User: The target is glutathione S-transferase domain-containing protein DDB_G0274223 from Dictyostelium discoideum.

Target sequence: MIEINNKVDYIFYTNNTPNTYKIKLILLELEKKHSITFESRYINITKKENYSDEFVKINPNKKVPAIVDQTGEKPFVVFESVSILIYLAQKYNTFLPDFKTNPHENSDVITWAVWQAANLGPAFGQYFHFSYFSPTVQEYSLHRFNNEAQRVLRLLDDRLSVSQYIGGNEFSIADIASAGWLLYLNFAPIYKATKERFPHIFKWLDLINQRDAVKEINQSISEGFKTFNPSALRALFTDDPELINAKAPIGIENVVLKYD

Starting nanobody, numbered sequentially along the chain: QVQLVESGGGLVQAGGSLRLSCAASESISSFYTMGWFRQAPGPEREFVATIYVKSGSAYYRNSVKGRFTISRDNAKNTVYLQMNNMKPEDTAVYYCAARRRPTEKTPIVIIYWGQGTQVTVSS

Co-folded model of the target and the binder:
Amino acid sequence: MIEINNKVDYIFYTNNTPNTYKIKLILLELEKKHSITFESRYINITKKENYSDEFVKINPNKKVPAIVDQTGEKPFVVFESVSILIYLAQKYNTFLPDFKTNPHENSDVITWAVWQAANLGPAFGQYFHFSYFSPTVQEYSLHRFNNEAQRVLRLLDDRLSVSQYIGGNEFSIADIASAGWLLYLNFAPIYKATKERFPHIFKWLDLINQRDAVKEINQSISEGFKTFNPSALRALFTDDPELINAKAPIGIENVVLKYD
Amino acid sequence: QVQLVESGGGLVQAGGSLRLSCAASESISSFYTMGWFRQAPGPEREFVATIYVKSGSAYYRNSVKGRFTISRDNAKNTVYLQMNNMKPEDTAVYYCAARRRPTEKTPIVIIYWGQGTQVTVSS
């Protein structure tokens, strides 16, 4: 039985990474709009806290984010970032059009939220891993995931050339899902994603950066950049100190990536 | 028909105190939480304080922690906001809000609002 703290509406398990920022963002938005309360609990994956017996009872997939909803008669656990977004949006009738009255708008928002988790997240995550965390260069993997990241960025920029928000005319969980990953572009041209190459994505960033909840996430991202160090993650895969302490994957300087 | 009626607003000098009251038309024990929001000209309505009616646990916006205190009186069906050491940035219309506990049959959260009371803090 999960032991639940009844002092707040939600327990939020996080490690301050892109997927967890989706959930922090919607919780901050709902705090403002619906006075919900939440308590964040940090799960340190470099210390394998996600494998603890206690956490596995929360999420058998052993990942963050996850939430415990304490507002009902019994505690209820939700995991998977987009599932959490849908759950909260439906519960508060906010950031997702109601299916009964607006079924096509509902479908469009869900489509783009799921698209983020199935396409943008995996492409960016794998590209980032092989660009920074891998101990040695994996040239085929770099090319493969670079190509996929560029495809995803082009698709999203084309979408935003004809839609103000990712899911449609209003801010929604489609925007929240992608913001967890795309807000990092405020701080660096990751994936060579520049305003010149993707002007509609950057127009969208300018728009959502005006939200108070997004400003708070941007502060968290900015602080995280000050302490970024791939060594801890590399140490999960090798004992060799030269590989652990390298500033980039060994051999990366010999790879030339195409950024169309 | 849930009705929430705020009172106690007015003009106060910076550093002063006010106490807001929110009277409910039914027993406040029927609510999950009650609380206060505020809205200054231009900005969106913002959370100020929430109290869990059953436990009495209270939660506050960071900018008011230590200065504001929320409380309830079940016998009077009333929730209070004691505002001390007030600052010009506390100037706003203050709204009482209440939520019922969601259930499997009523899972969508509905919030009930009062009509608001003006609070003005002169510098």

Advisor: All structures and binding changes here are computed by a model, not measured.

User: After T50K, how well does this binder bind?

Advisor: Less well than before, the model predicts. Thr50, in the binder's CDR2, only grazes target Ser35, and with lysine no reliable pose emerges. A long, charged side chain may not fit there.

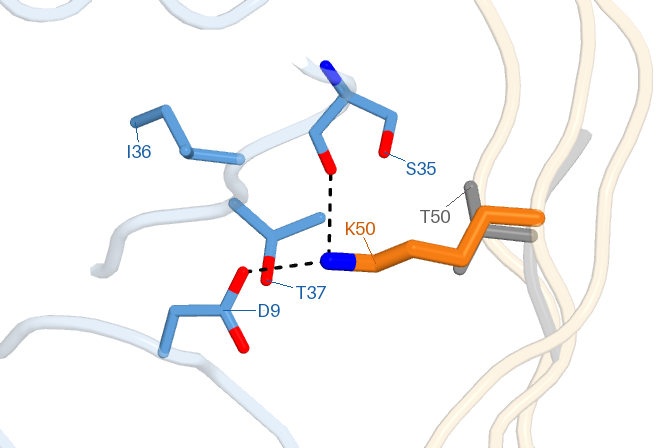
T50K near target Ser35, Ile36 and Thr37, with the old side chain gray, the new one orange and target residues blue. Only one of the repeated predictions is pictured each time, with dashes for its possible hydrogen bonds; the description keeps to bonds found in a majority of the models.

User: Would the I108W variant bind weaker than the running best, or stronger?

Advisor: Much weaker, by prediction. Ile108 in CDR3 brushes target Gln90 and Lys91, while the tryptophan variant cannot be placed with confidence. Such light contact hardly explains the loss, though the bulky ring might disturb the loop.

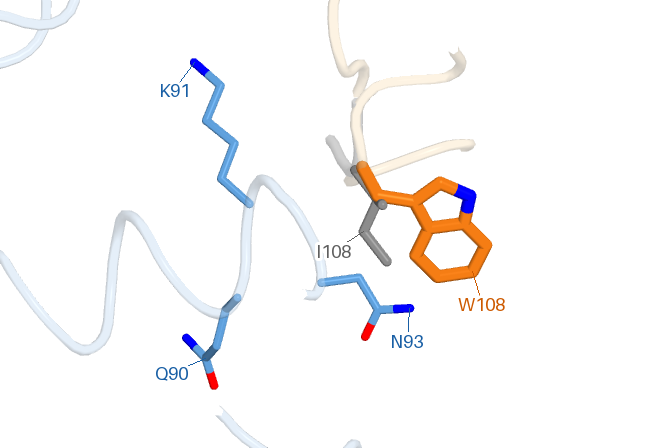
I108W laid onto the earlier pose, near target Gln90, Lys91 and Asn93.

User: Predict the consequence of Y52F for target engagement.

Advisor: Far weaker engagement is expected. Tyr52 in CDR2 rests against target Lys7 and Val8 and hydrogen-bonds to Asp9 and Thr37. Phenylalanine lacks only the hydroxyl, yet leaves the pose uncertain, suggesting that those bonds anchor the binder.

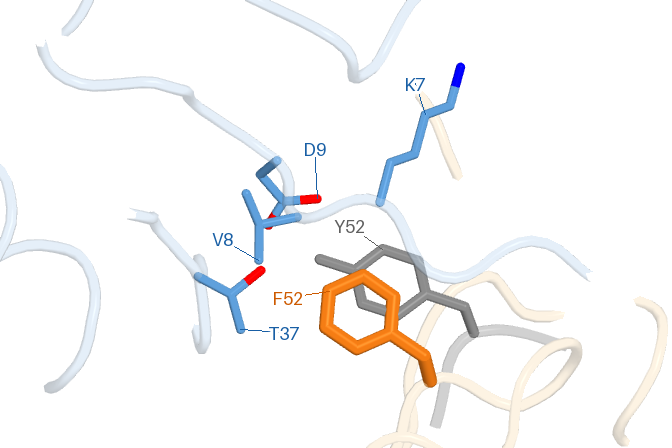
Y52F beside target Lys7, Val8, Asp9 and Thr37.

User: Say we engineer Y52H into the binder. Gain, loss, or no real change?

Advisor: A large predicted loss, with no dependable pose. Histidine can form hydrogen bonds, but it is shorter than tyrosine and probably cannot bridge target Asp9 and Thr37.

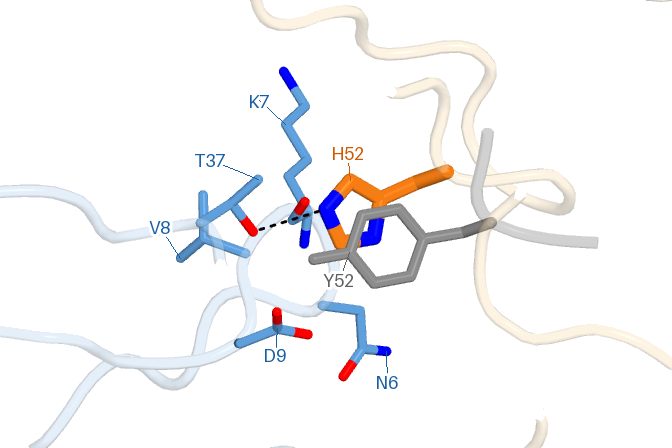
Y52H beside target Lys7, Val8, Asp9 and Thr37.

User: Does V109Y give the target a stronger partner than the running best?

Advisor: No, a much weaker one in the model. Val109 in CDR3 forms a backbone-to-backbone hydrogen bond with target Lys91 and nestles against Lys91 and Tyr92. Tyrosine yields no settled pose, perhaps because its ring pushes the backbones apart.

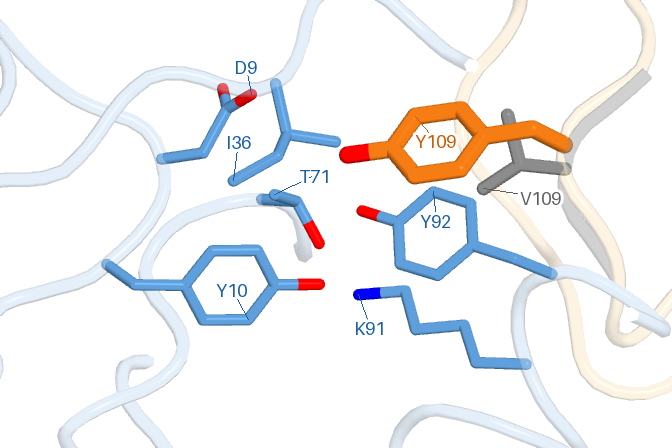
V109Y laid onto the earlier pose, near target Ile36, Lys91 and Tyr92.

User: How well does the binder do after S57L?

Advisor: Better than before, by prediction. Ser57 in CDR2 hardly reaches target Lys7, whereas leucine lies against it, plausibly using the greasy stem of the lysine. Binder Tyr52 also gains packing against target Thr37. This becomes the running best.

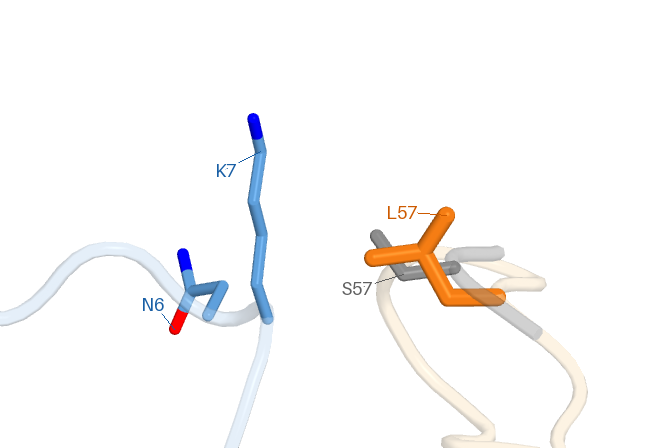
S57L beside target Asn6 and Lys7.

User: Would Y52V/R99Y/R101L bind weaker than that, or stronger?

Advisor: Far weaker, the model says, and it finds no convincing pose. Besides Tyr52, this removes CDR3's Arg99, which forms a salt bridge with target Asp9 and bonds to the His34 backbone, and Arg101, which bonds to the backbone of target Thr71 and Gly72. Much polar anchoring goes at once, so no single swap can be blamed.

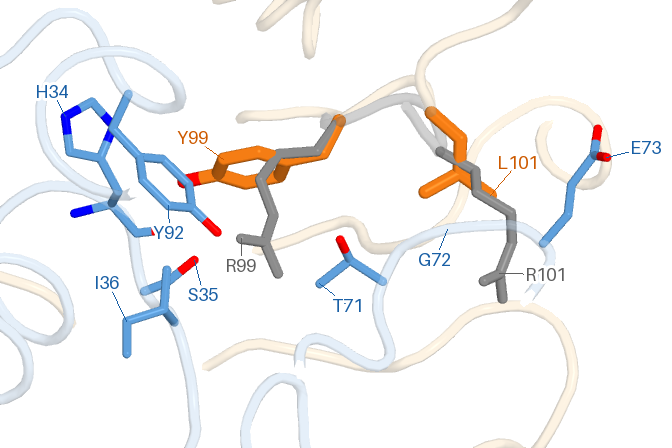
R99Y and R101L laid onto the earlier pose, near target His34, Thr71 and Gly72.

User: What does Y59L do to engagement?

Advisor: Predicted engagement falls sharply. Tyr59 in CDR2 hydrogen-bonds to the backbone of target Lys7 and leans on Thr37. Leucine, which gives no trustworthy pose, lacks both the hydroxyl and the flat ring, so this round cannot separate their roles.

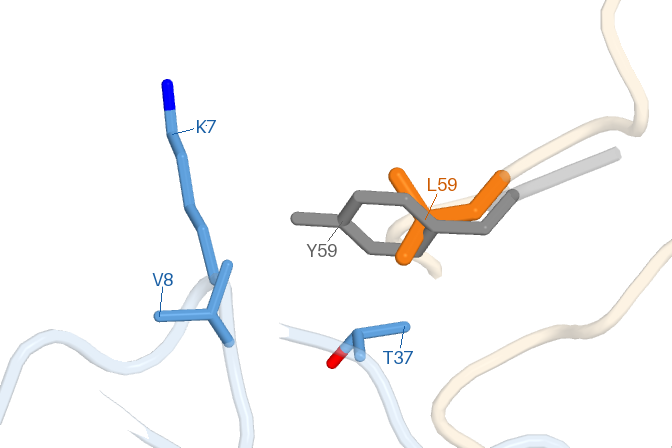
Y59L beside target Lys7, Val8 and Thr37.

User: Say we introduce Y32D/S55L/P102L. Gain, loss, or no real change?

Advisor: A large computed loss, with the pose left unresolved. Tyr32 in CDR1 hydrogen-bonds to target Asp9 and, like Pro102 in CDR3, touches Thr71. Ser55 in CDR2 has no lasting contact. The new aspartate might repel Asp9, or losing proline might loosen CDR3, but neither is tested alone.

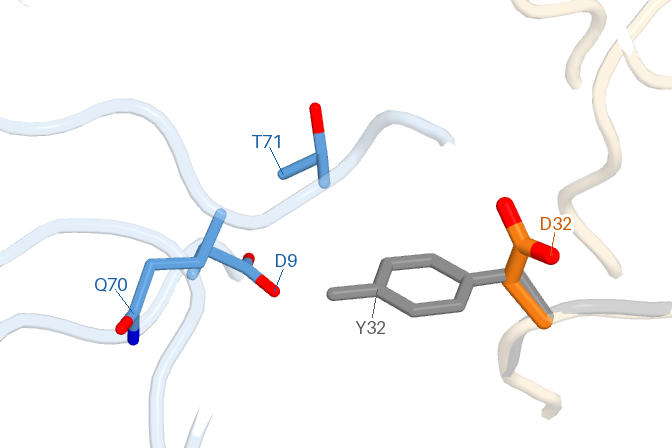
Y32D laid onto the earlier pose, near target Asp9, Gln70 and Thr71.

User: Does Y52F/S55D/P107T make a stronger partner?

Advisor: No, a far weaker one is predicted, with no clear pose. Binder Ser55 contributes no regular contact, and Pro107 in CDR3 only skims target Lys91. Losing the Tyr52 hydroxyl could be explanation enough, given Y52F alone.

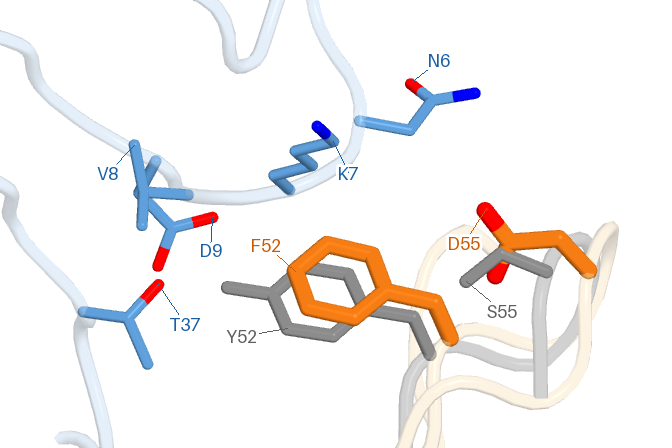
Y52F and S55D near target Lys7, Asp9 and Thr37.

User: After I111E, how well does it bind?

Advisor: Better than before, according to the model. Ile111 in CDR3 simply rests on target His34, while glutamate hydrogen-bonds to it. The histidine ring seems to suit a polar partner. The running best now carries S57L/I111E.

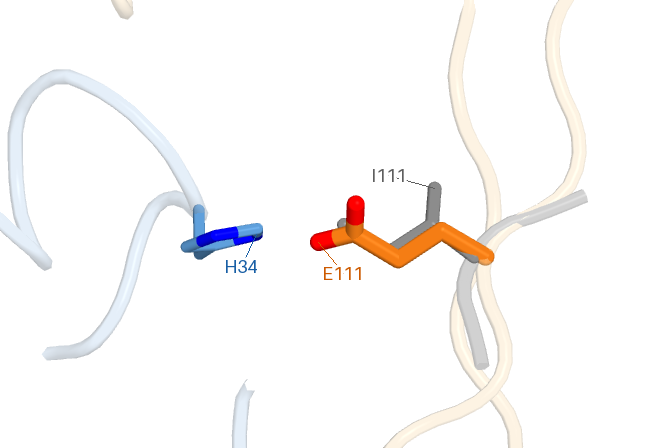
I111E beside target His34.

User: Would L57G/P107M/E111D be weaker or stronger?

Advisor: Much weaker, by prediction, with no pose to rely on. Glycine gives up the leucine's contact with target Lys7, the shorter aspartate may fall short of target His34, and methionine replaces a proline that may shape CDR3. Their separate shares are unknown.

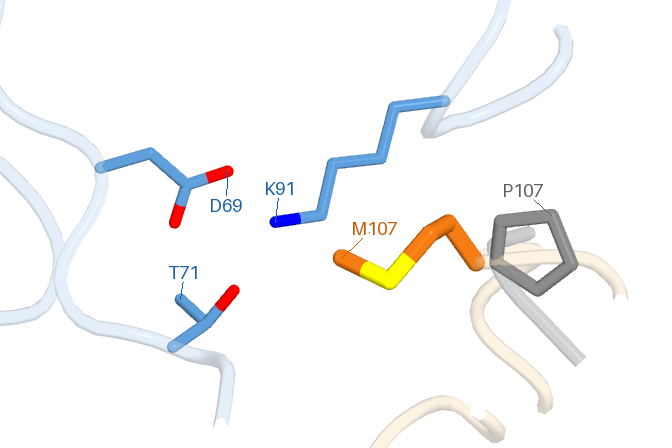
P107M near target Asp69, Thr71 and Lys91.

User: Predict the consequence of Y59F.

Advisor: Essentially no change in modelled engagement. Phenylalanine loses the hydrogen bond to the target's Lys7 backbone and the contact with Val8, but stays against Thr37. Taken with Y59L, this suggests the ring matters more than the hydroxyl here. The running best stays as it is.

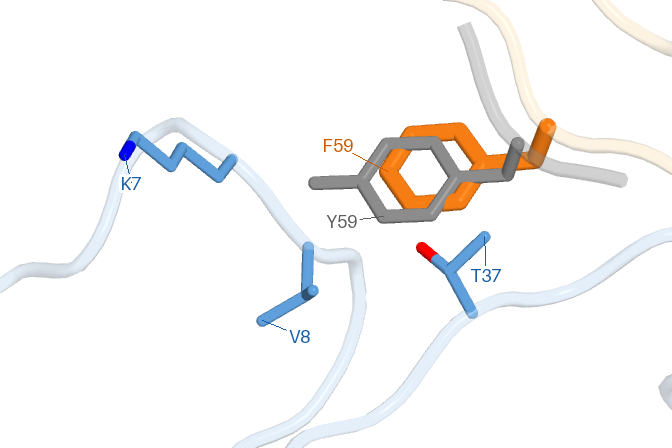
Y59F beside target Lys7, Val8 and Thr37.

User: Say we make A58T. Gain, loss, or no real change?

Advisor: No real change is predicted. Neither alanine nor threonine at this CDR2 position keeps contact with the target. Binder Thr50 picks up a hydrogen bond to target Ser35, without evident benefit, and the swap is not kept.

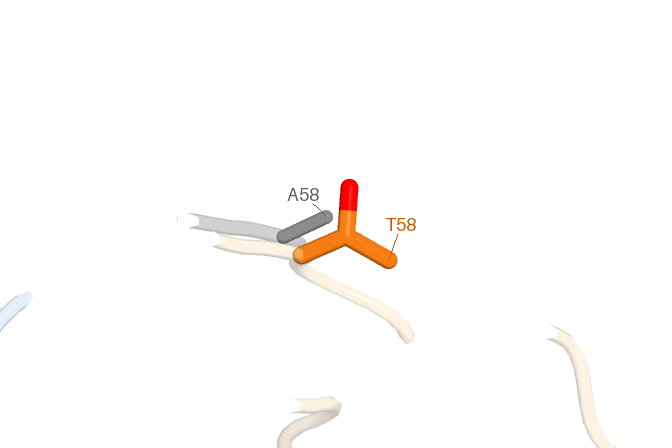
A58T, with no target residue close enough to draw.

User: Does Y32Q/A58T/Y59F give the target a stronger partner than the running best?

Advisor: Yes, a stronger one in the model, and all three swaps are kept. Gln32 only grazes target Asp9 and Thr71, giving up the tyrosine's hydrogen bond and packing. Thr58 stays clear of the target, Phe59 lies against target Val8 and Thr37, and framework Glu44 gains a salt bridge to target Arg211. A58T and Y59F are each neutral alone, but Y32Q is never isolated, so the gain belongs to the combination. The local contacts do not readily explain it.

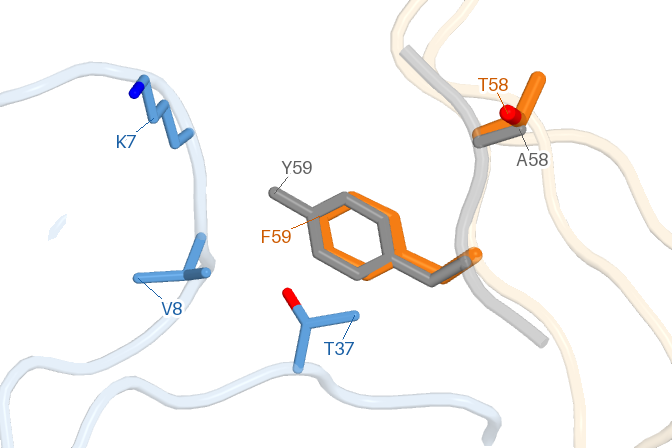
A58T and Y59F near target Lys7, Val8 and Thr37.

User: Which design is best overall?

Advisor: The one carrying Y32Q/S57L/A58T/Y59F/I111E, which has a confidently modelled interface and is predicted to bind far better than the start.

Its sequence: QVQLVESGGGLVQAGGSLRLSCAASESISSFQTMGWFRQAPGPEREFVATIYVKSGLTFYRNSVKGRFTISRDNAKNTVYLQMNNMKPEDTAVYYCAARRRPTEKTPIVIEYWGQGTQVTVSS

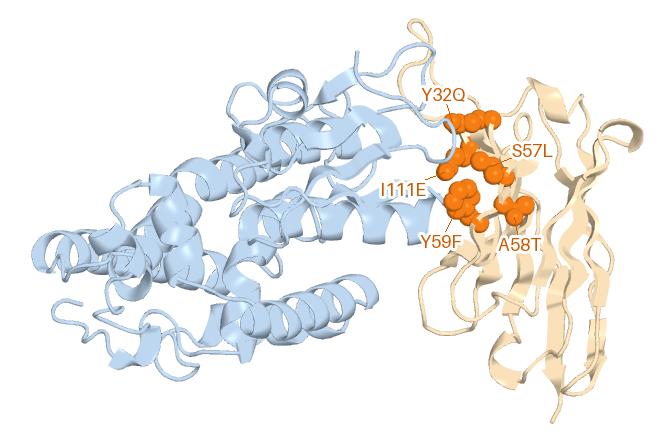
The whole final complex, target pale blue and binder pale orange, with side chains that differ from the start as orange spheres.

User: What does this target want from a binder?

Advisor: Around target residues 7 to 9 and Thr37, the predictions favor tyrosine at binder position 52, bonding to Asp9 and Thr37, an aromatic ring at 59, and leucine at 57 against Lys7. In CDR3, they favor glutamate at 111 for target His34 and a compact valine at 109 against Lys91 and Tyr92.

The best model also keeps binder Arg99 paired with target Asp9, and Arg101 and Pro102 at Thr71, though these are only changed in groups. In the framework, Phe37 and Phe47 cover the target's stretch from Glu31 to Ser35, and Glu44 pairs with Lys33 and Arg211, all untested by swaps.

The predictions argue against replacing binder Tyr52, even with close relatives, and against lysine at 50, leucine at 59, or large aromatics at 108 and 109.